Tuning a minibinder against nogalonic acid methyl ester cyclase

The target, nogalonic acid methyl ester cyclase from Streptomyces nogalater: MVSAFNTGRTDDVDEYIHPDYLNPATLEHGIHTGPKAFAQLVGWVRATFSEEARLEEVRIEERGPWVKAYLVLYGRHVGRLVGMPPTDRRFSGEQVHLMRIVDGKIRDHRDWPDFQGTLRQLGDPWPDDEGWRP

The starting design, a 94-residue minibinder: MKKPFTKEELEKILKEAEKVYEEGQLDKEAKKKAIEILKSVLKRLEENSNKKSQKKIKKIIDYFGNLEEFNSYEVRMLLDSLMYKLRKRIKKLS

In the starting model, the binder's fourth helix lay across a largely hydrophobic site formed by target Trp44, Val82, Phe115 and Leu119, with Asp111 and Asp124 offering polar contacts. The target's tail, including Pro125, Trp126 and Trp132, ran along binder helices 2, 3 and 4. All structures and binding outcomes described here were computed, not measured. Each design added mutations to the best binder so far, called the template.

Design 1. p.Ser72Ala + p.Tyr73Ile + p.Asp80His changed helix 4, where Ser72 had touched target Ala25, Tyr73 had hydrogen-bonded to target Asp111, and Asp80 had met target Phe115 and Gln116. The predicted binding verdict was neutral, and the template stayed. Ile73 lost the hydrogen bond but still reached target Trp44 and Phe115, while His80 bonded to the backbone of target Gln116, so gains and losses may have balanced.

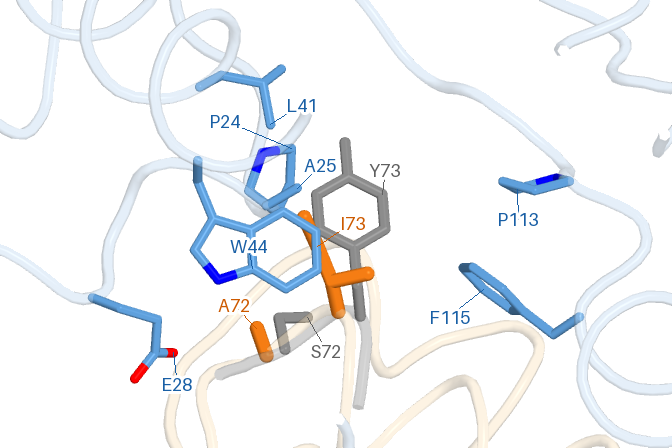
Mutations p.Tyr73Ile + p.Ser72Ala, with old side chains in gray and new ones in orange, beside target Ala25, Trp44 and Phe115 in blue. Here and below, any dashes link polar atoms that lie close in one sampled model; a bond that most other predictions lack is treated as absent in the text.

Design 2. Before p.Lys28Tyr + p.Leu78Phe + p.Lys85Ile, Lys28 had no lasting partner, Leu78 touched target Val82 and Trp126, and Lys85 formed a salt bridge with target Asp124. Judged against the template, the set diminished predicted binding. Phe78 added target Pro125 and Ile85 added target Trp132, but binder Gln25 left target Arg110 and Asp111. The extra packing perhaps failed to repay the lost polar contacts.

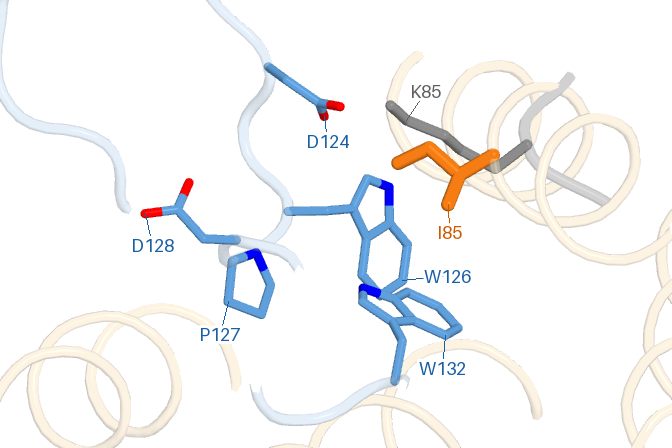
Mutation p.Lys85Ile beside target Asp124, Trp126 and Trp132.

Design 3. p.Lys2Val + p.Gln25Leu + p.Lys31Ser replaced a free loop lysine, a helix 1 glutamine bonded to the backbone of target Asp111, and a helix 2 lysine paired with target Glu28. The computed call was no difference. Leu25 and Ser31 only grazed the target, while Val2 found target Pro134. New packing may have offset the missing polar links.

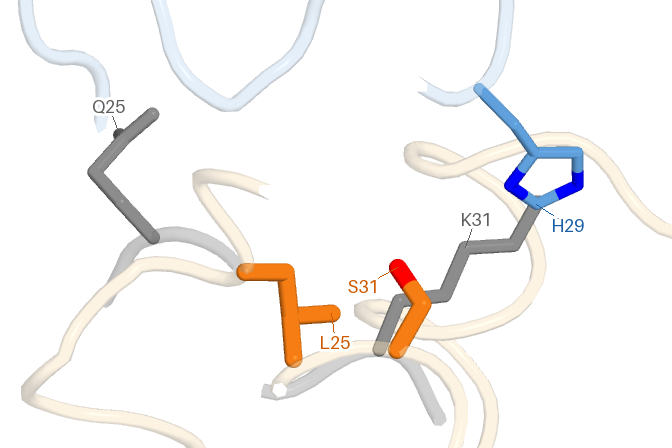
Mutations p.Gln25Leu + p.Lys31Ser near target His29, with the old binder laid onto the new pose.

Design 4. p.Gln25Phe + p.Phe70Tyr + p.Arg89Ala changed the same glutamine, a loop phenylalanine resting on target Val82 and Gly83, and a helix 4 arginine skimming the target's tail. Following these mutations, the complex showed unchanged predicted binding. Phe25 made little contact, but Tyr70 hydrogen-bonded to the backbone of target Val82 and Gly83, and Ala89 met target Trp132, possibly in compensation.

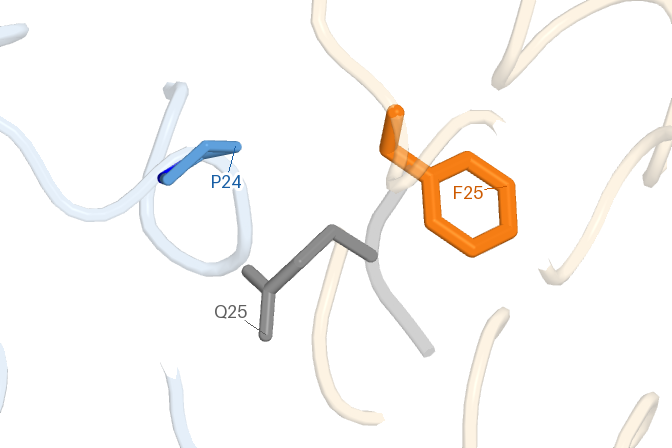
Mutation p.Gln25Phe near target Pro24, with the old binder laid onto the new pose.

Design 5. p.Tyr63Ala + p.Ser81Val + p.Arg89Lys altered a helix 3 tyrosine covering target Gly83, Met84 and Pro85, a helix 4 serine hydrogen-bonded to target Trp126, and the loosely engaged Arg89. With these swapped in, the binder ended up weaker in the prediction. Lys89 gained a salt bridge to target Asp129, but Ala63 reached only target Gly83, and Val81 traded its hydrogen bond for packing. Either loss could have been responsible.

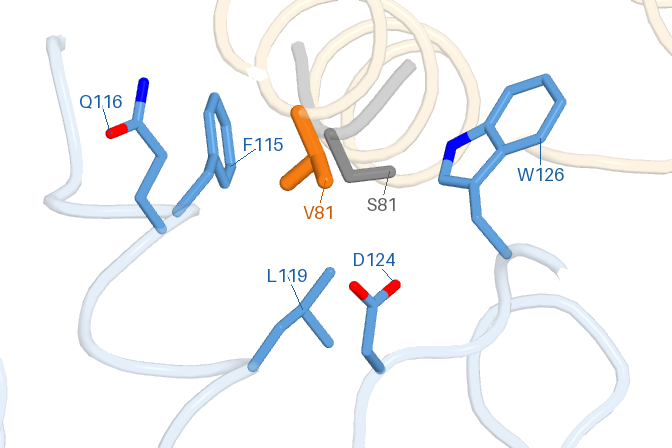
Mutation p.Ser81Val among target Gln116, Leu119 and Trp126.

Design 6. p.Lys28Pro + p.Gly65Lys + p.Asp80Gln changed two residues without stable contacts, plus the aspartate lying against target Phe115 and Gln116. Applied to the template, the set was predicted to be binding-neutral. Gln80 bonded to the backbone of both those residues and Pro28 touched target Leu27. Binder Gln25 lost its contacts, however, which may have cancelled any gain.

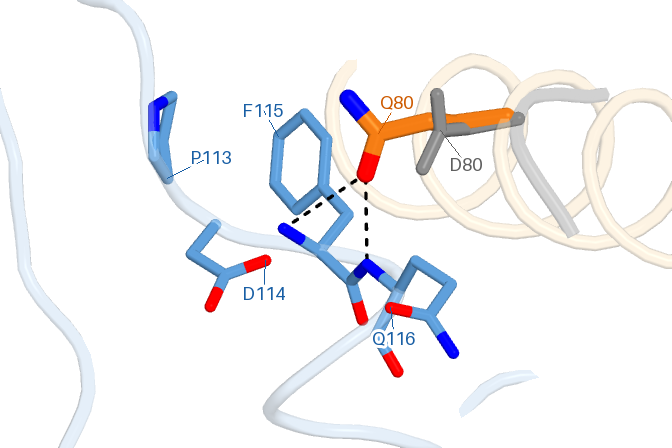
Mutation p.Asp80Gln beside target Asp114, Phe115 and Gln116.

Design 7. Before p.Ile57Val + p.Ser72Gln + p.Leu86Trp, Ile57 in helix 3 brushed target Pro127 and Gly131, Ser72 touched target Ala25, and Leu86 in helix 4 lay on target Trp132. The modelled binding verdict was unfavorable. Gln72 and Trp86 kept those partners, but Val57 lost touch with the tail and binder Val41 came off target Trp132. The bulky new tryptophan may have disturbed how the tail sat.

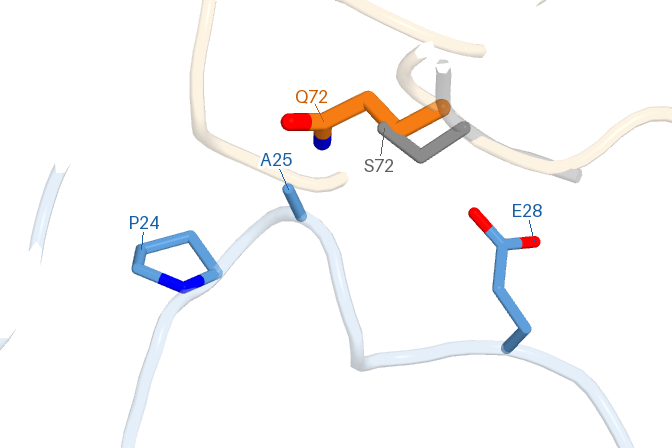
Mutation p.Ser72Gln beside target Pro24, Ala25 and Glu28.

Design 8. p.Lys56Asp + p.Asn71Ser + p.Ser81Val replaced a helix 3 lysine paired with target Asp128, a loop asparagine against target Trp44, and the serine bonded to target Trp126. Relative to the template, this conferred diminished predicted binding. Asp56 and Ser71 were largely disengaged, while Val81 packed widely without a hydrogen bond. A second setback involving Val81 suggested that the serine's hydroxyl mattered, though neither design isolated it.

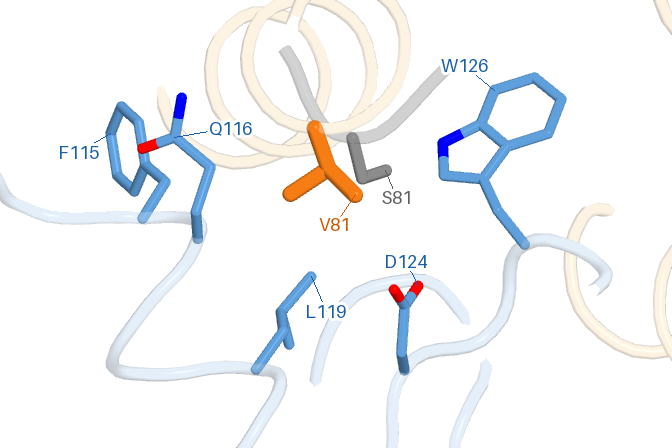
Mutation p.Ser81Val with target Phe115, Gln116, Leu119 and Trp126.

Design 9. p.Gln25Phe + p.Phe70Arg + p.Arg89Gln revisited the residues facing target Asp111, Val82 and the tail, respectively. The computed call was worse. Gln89 hydrogen-bonded to target Asp129, but Arg70 gave up the ring's packing and brought a positive charge near target Arg80. Since Phe25 had been tolerated in design 4, the arginine was the likelier culprit.

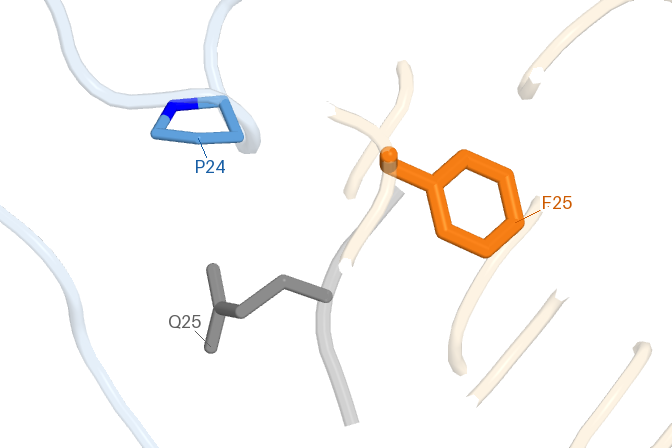
Mutation p.Gln25Phe and target Pro24, with the old binder superimposed on the new pose.

Design 10. p.Lys3Ser + p.Lys28Ile + p.Ile60Leu changed two unengaged lysines and a helix 3 isoleucine touching target Pro125, Trp126 and Pro127. Following these mutations, the complex showed slightly improved predicted binding, and this became the template. Ile28 reached target Leu27, and Leu60 kept target Pro125 and Trp126. Binder Asn50 and Ser53 gained hydrogen bonds to the tail's backbone, which may have outweighed the loss of binder Lys85's salt bridge.

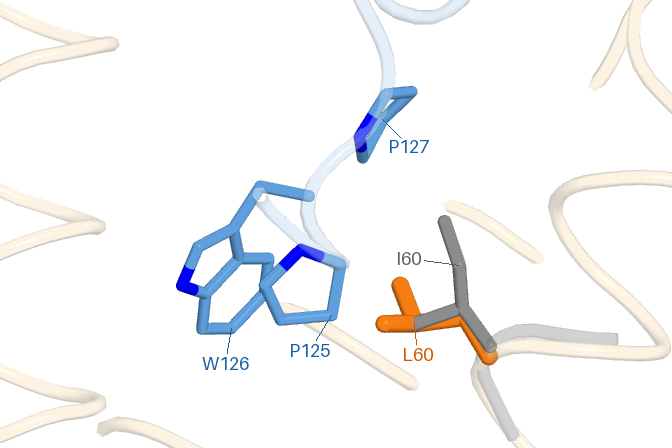
Mutation p.Ile60Leu beside target Pro125, Trp126 and Pro127.

Design 11. Before p.Tyr63Phe + p.Arg76Phe + p.Leu82Phe, Tyr63 covered the target's Gly83 loop, Arg76 bonded to the backbone of target Asp111, and Leu82 touched target Trp126 and Trp132. With three phenylalanines swapped in, the binder was expected to be weaker. All three retained their packing, but Phe76 could not make the hydrogen bond, and binder Val41 and Leu45 left target Trp126. The missing bond or crowding by Phe82 could explain the decline.

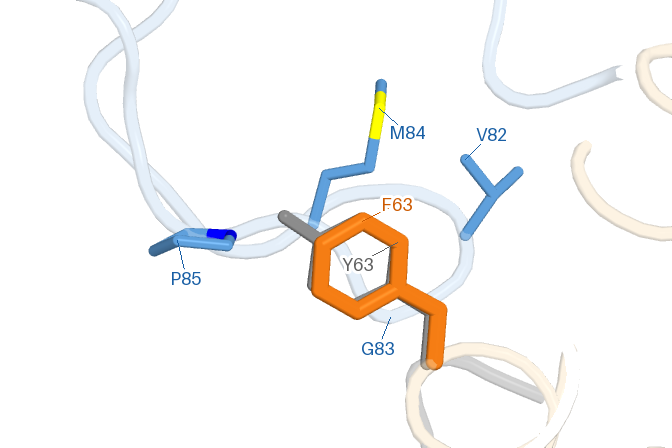
Mutation p.Tyr63Phe beside target Gly83, Met84 and Pro85.

Design 12. p.Ser72Ala + p.Tyr73Ile + p.Lys85His changed the serine by target Ala25, the tyrosine by target Trp44 and Asp111, and the lysine now merely resting on target Asp124 and Trp126. Applied to the template, the set slightly favored predicted binding and was carried forward. His85 hydrogen-bonded to target Asp124 and touched both tail tryptophans, while binder Glu22 engaged target Arg110 and Trp112. The first two mutations had appeared in the neutral design 1, so His85 plausibly helped, although the backgrounds differed.

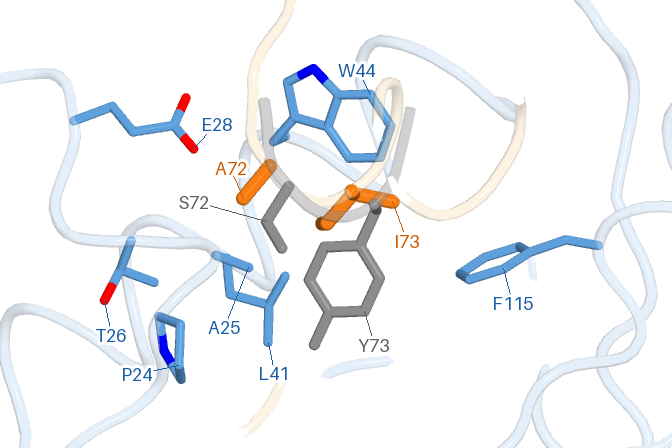
Mutations p.Tyr73Ile + p.Ser72Ala with target Ala25, Glu28, Trp44 and Phe115.

Design 13. p.Leu60Asn + p.Phe64Leu + p.Asp80Asn replaced two helix 3 residues lying on target Pro125 and Trp126, and an aspartate near the similarly charged target Asp114. The predicted binding verdict was unfavorable. Asn80 removed that repulsion and Asn60 bonded to the backbone of target Pro125, but neither Asn60 nor Leu64 rested on target Trp126. Thinning this hydrophobic patch probably cost more than was gained.

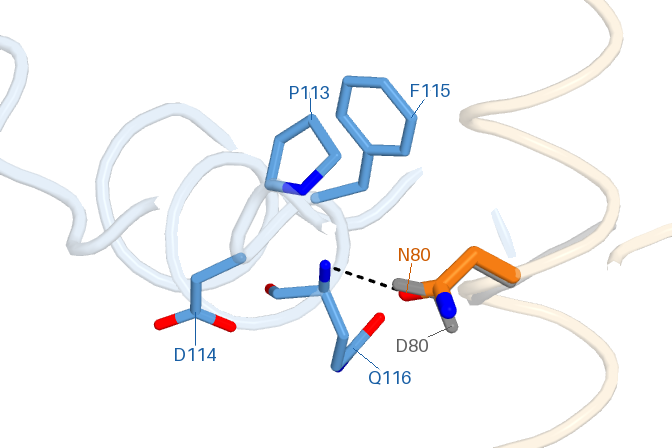
Mutation p.Asp80Asn beside target Asp114, Phe115 and Gln116.

Design 14. p.Gln25Leu + p.Lys31Tyr + p.His85Glu replaced the polar partners of target Asp111, Glu28 and Asp124, respectively. Judged against the template, the set diminished computed binding. Leu25 made scant contact, Tyr31 shifted to target His29, and Glu85 placed a negative charge beside target Asp124. Repulsion there likely compounded the loss of polar bonds.

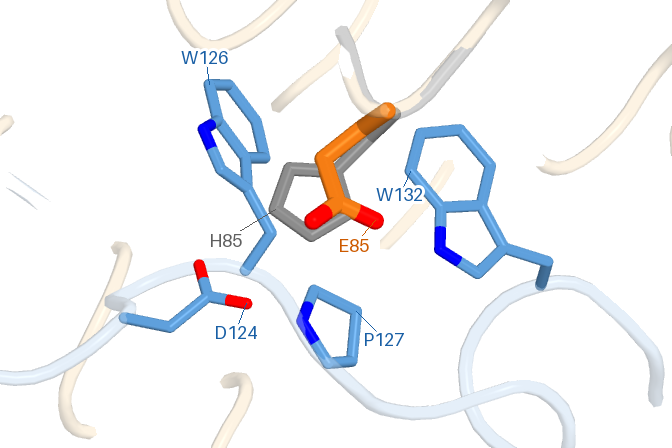
Mutation p.His85Glu beside target Asp124, Trp126 and Trp132.

Design 15. p.Asp80His + p.Tyr84Asp + p.Arg89Lys ran along helix 4, where Asp80 had sat near target Asp114, Tyr84 had touched target Gln116 and Arg120, and Arg89 had paired with target Asp129. The predicted call was no difference. Asp84 formed a salt bridge with target Arg120 while Lys89 lacked the one to target Asp129, apparently an even trade.

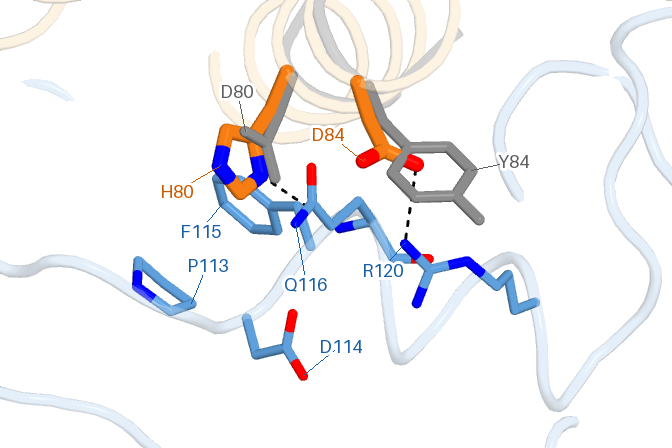
Mutations p.Asp80His + p.Tyr84Asp beside target Phe115, Gln116 and Arg120.

Design 16. Before p.Gln25Lys + p.Asn50Ser + p.Arg76Phe, Gln25 and Arg76 both engaged target Asp111, the latter by a salt bridge, and loop residue Asn50 bonded to the backbone of target Glu130 and Arg133. Following the mutations, the complex showed impaired predicted binding. Lys25 kept its backbone partner, but Ser50 and Phe76 hardly reached the target. As in design 11, losing Arg76 may have hurt, here alongside a looser hold on the tail.

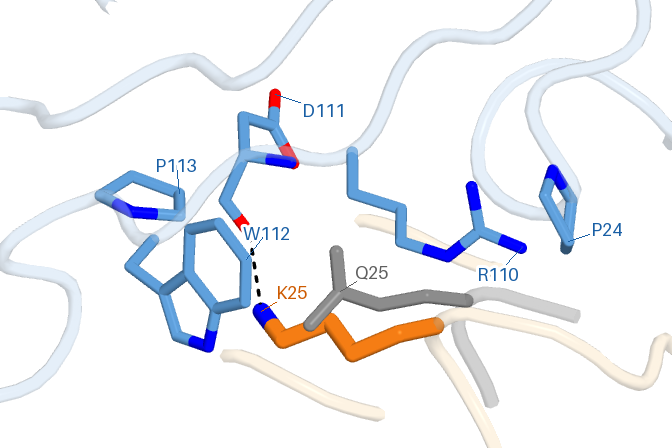
Mutation p.Gln25Lys beside target Arg110, Asp111 and Trp112.

Design 17. p.Phe5Tyr + p.Phe64Leu + p.Asp80Asn changed a loop residue on target Trp132, the ring on target Pro125 and Trp126, and the aspartate near target Asp114. With these swapped in, the binder was predicted to bind much like the template. Tyr5 kept its partner, while Leu64 made only glancing contact. Design 13 shared the latter two mutations, which pointed to Asn60 as its liability, unless Tyr5 compensated here.

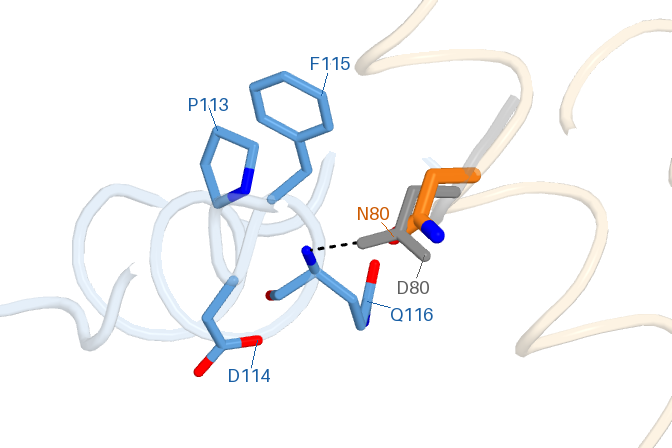
Mutation p.Asp80Asn with target Pro113, Asp114, Phe115 and Gln116.

Design 18. p.Tyr63Ser + p.Ile73Tyr + p.His85Lys shortened the residue covering the target's Gly83 loop and restored the starting residues beside target Trp44 and Asp124. Applied to the template, the set disfavored modelled binding. Tyr73 regained its bond to target Asp111, but Lys85 made none to target Asp124, and Ser63 scarcely met the loop. Echoing design 5, a small residue at binder position 63 seemed a poor fit, though the reversions may have contributed.

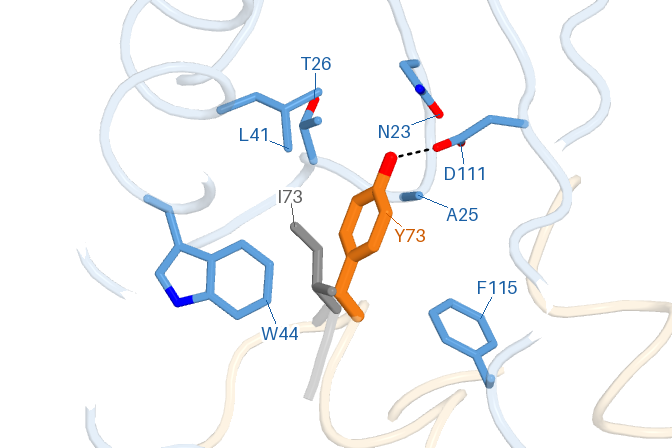
Mutation p.Ile73Tyr among target Leu41, Trp44, Asp111 and Phe115.

Design 19. Before p.Pro4Val + p.Ile57Val + p.Tyr63Met, loop residue Pro4 touched target Pro134, Ile57 lay on target Pro127 and Gly131, and Tyr63 covered the target's Gly83 loop. The predicted binding verdict was favorable, making this the template. Val4 lay along target Trp132, Arg133 and Pro134, forming a backbone-to-backbone hydrogen bond with the tryptophan. Met63 kept target Gly83 and Met84, while Val57 receded. Unlike proline, valine has a backbone NH and more freedom to extend, which may have helped it pair with the tail, though no design tested it alone.

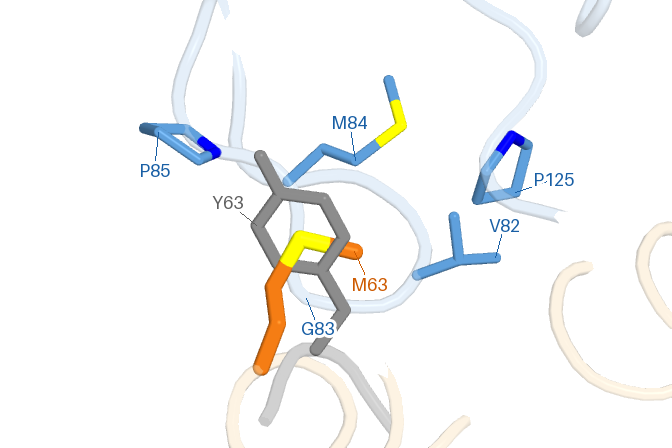
Mutation p.Tyr63Met beside target Gly83, Met84 and Pro85.

Design 19 was the best overall, with far better predicted binding than the start. It combined the mutations of designs 10, 12 and 19: p.Lys3Ser + p.Pro4Val + p.Lys28Ile + p.Ile57Val + p.Ile60Leu + p.Tyr63Met + p.Ser72Ala + p.Tyr73Ile + p.Lys85His. Its interface was modelled with confidence.

The final sequence: MKSVFTKEELEKILKEAEKVYEEGQLDIEAKKKAIEILKSVLKRLEENSNKKSQKKVKKLIDMFGNLEEFNAIEVRMLLDSLMYHLRKRIKKLS

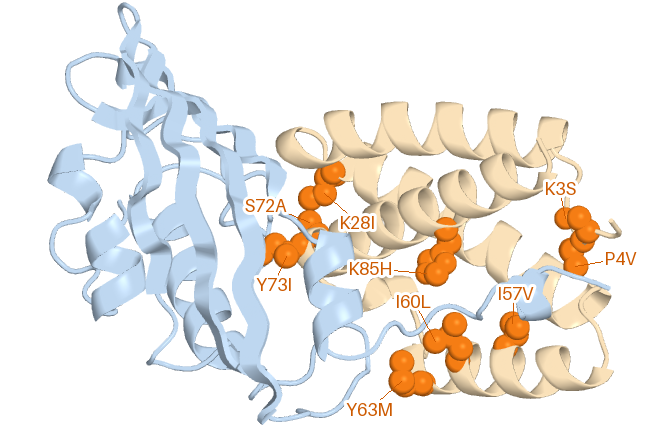
The whole final complex, with the target in pale blue, the binder in pale orange and the side chains that differ from the start as orange spheres.

Against this target, the predictions favored a hydrophobic core on helix 4 with well-placed polar partners. Binder Ile73, Met77 and Leu78 covered target Trp44, Val82, Phe115 and Leu119. Around them, binder Arg76 paired with target Asp111, binder Ser81 bonded to target Trp126, and binder His85 bonded to target Asp124. Binder position 80 tolerated several polar side chains.

They also favored a thorough hold on the target's tail, with hydrophobic residues at binder positions 60, 82 and 86, and backbone contacts from binder Val4 and Asn50. The target's Gly83 loop was best served by an aromatic ring at binder position 70 and a sizeable residue, such as methionine or tyrosine, at 63.

Because mutations came in groups, the cautions remain inferences. On the binder, the predictions argued against small residues at 63, asparagine at 60, phenylalanine at 76, valine at 81 and extra bulk at 82 or 86. They likewise disfavored a positive charge facing target Arg80 or a negative one facing target Asp124.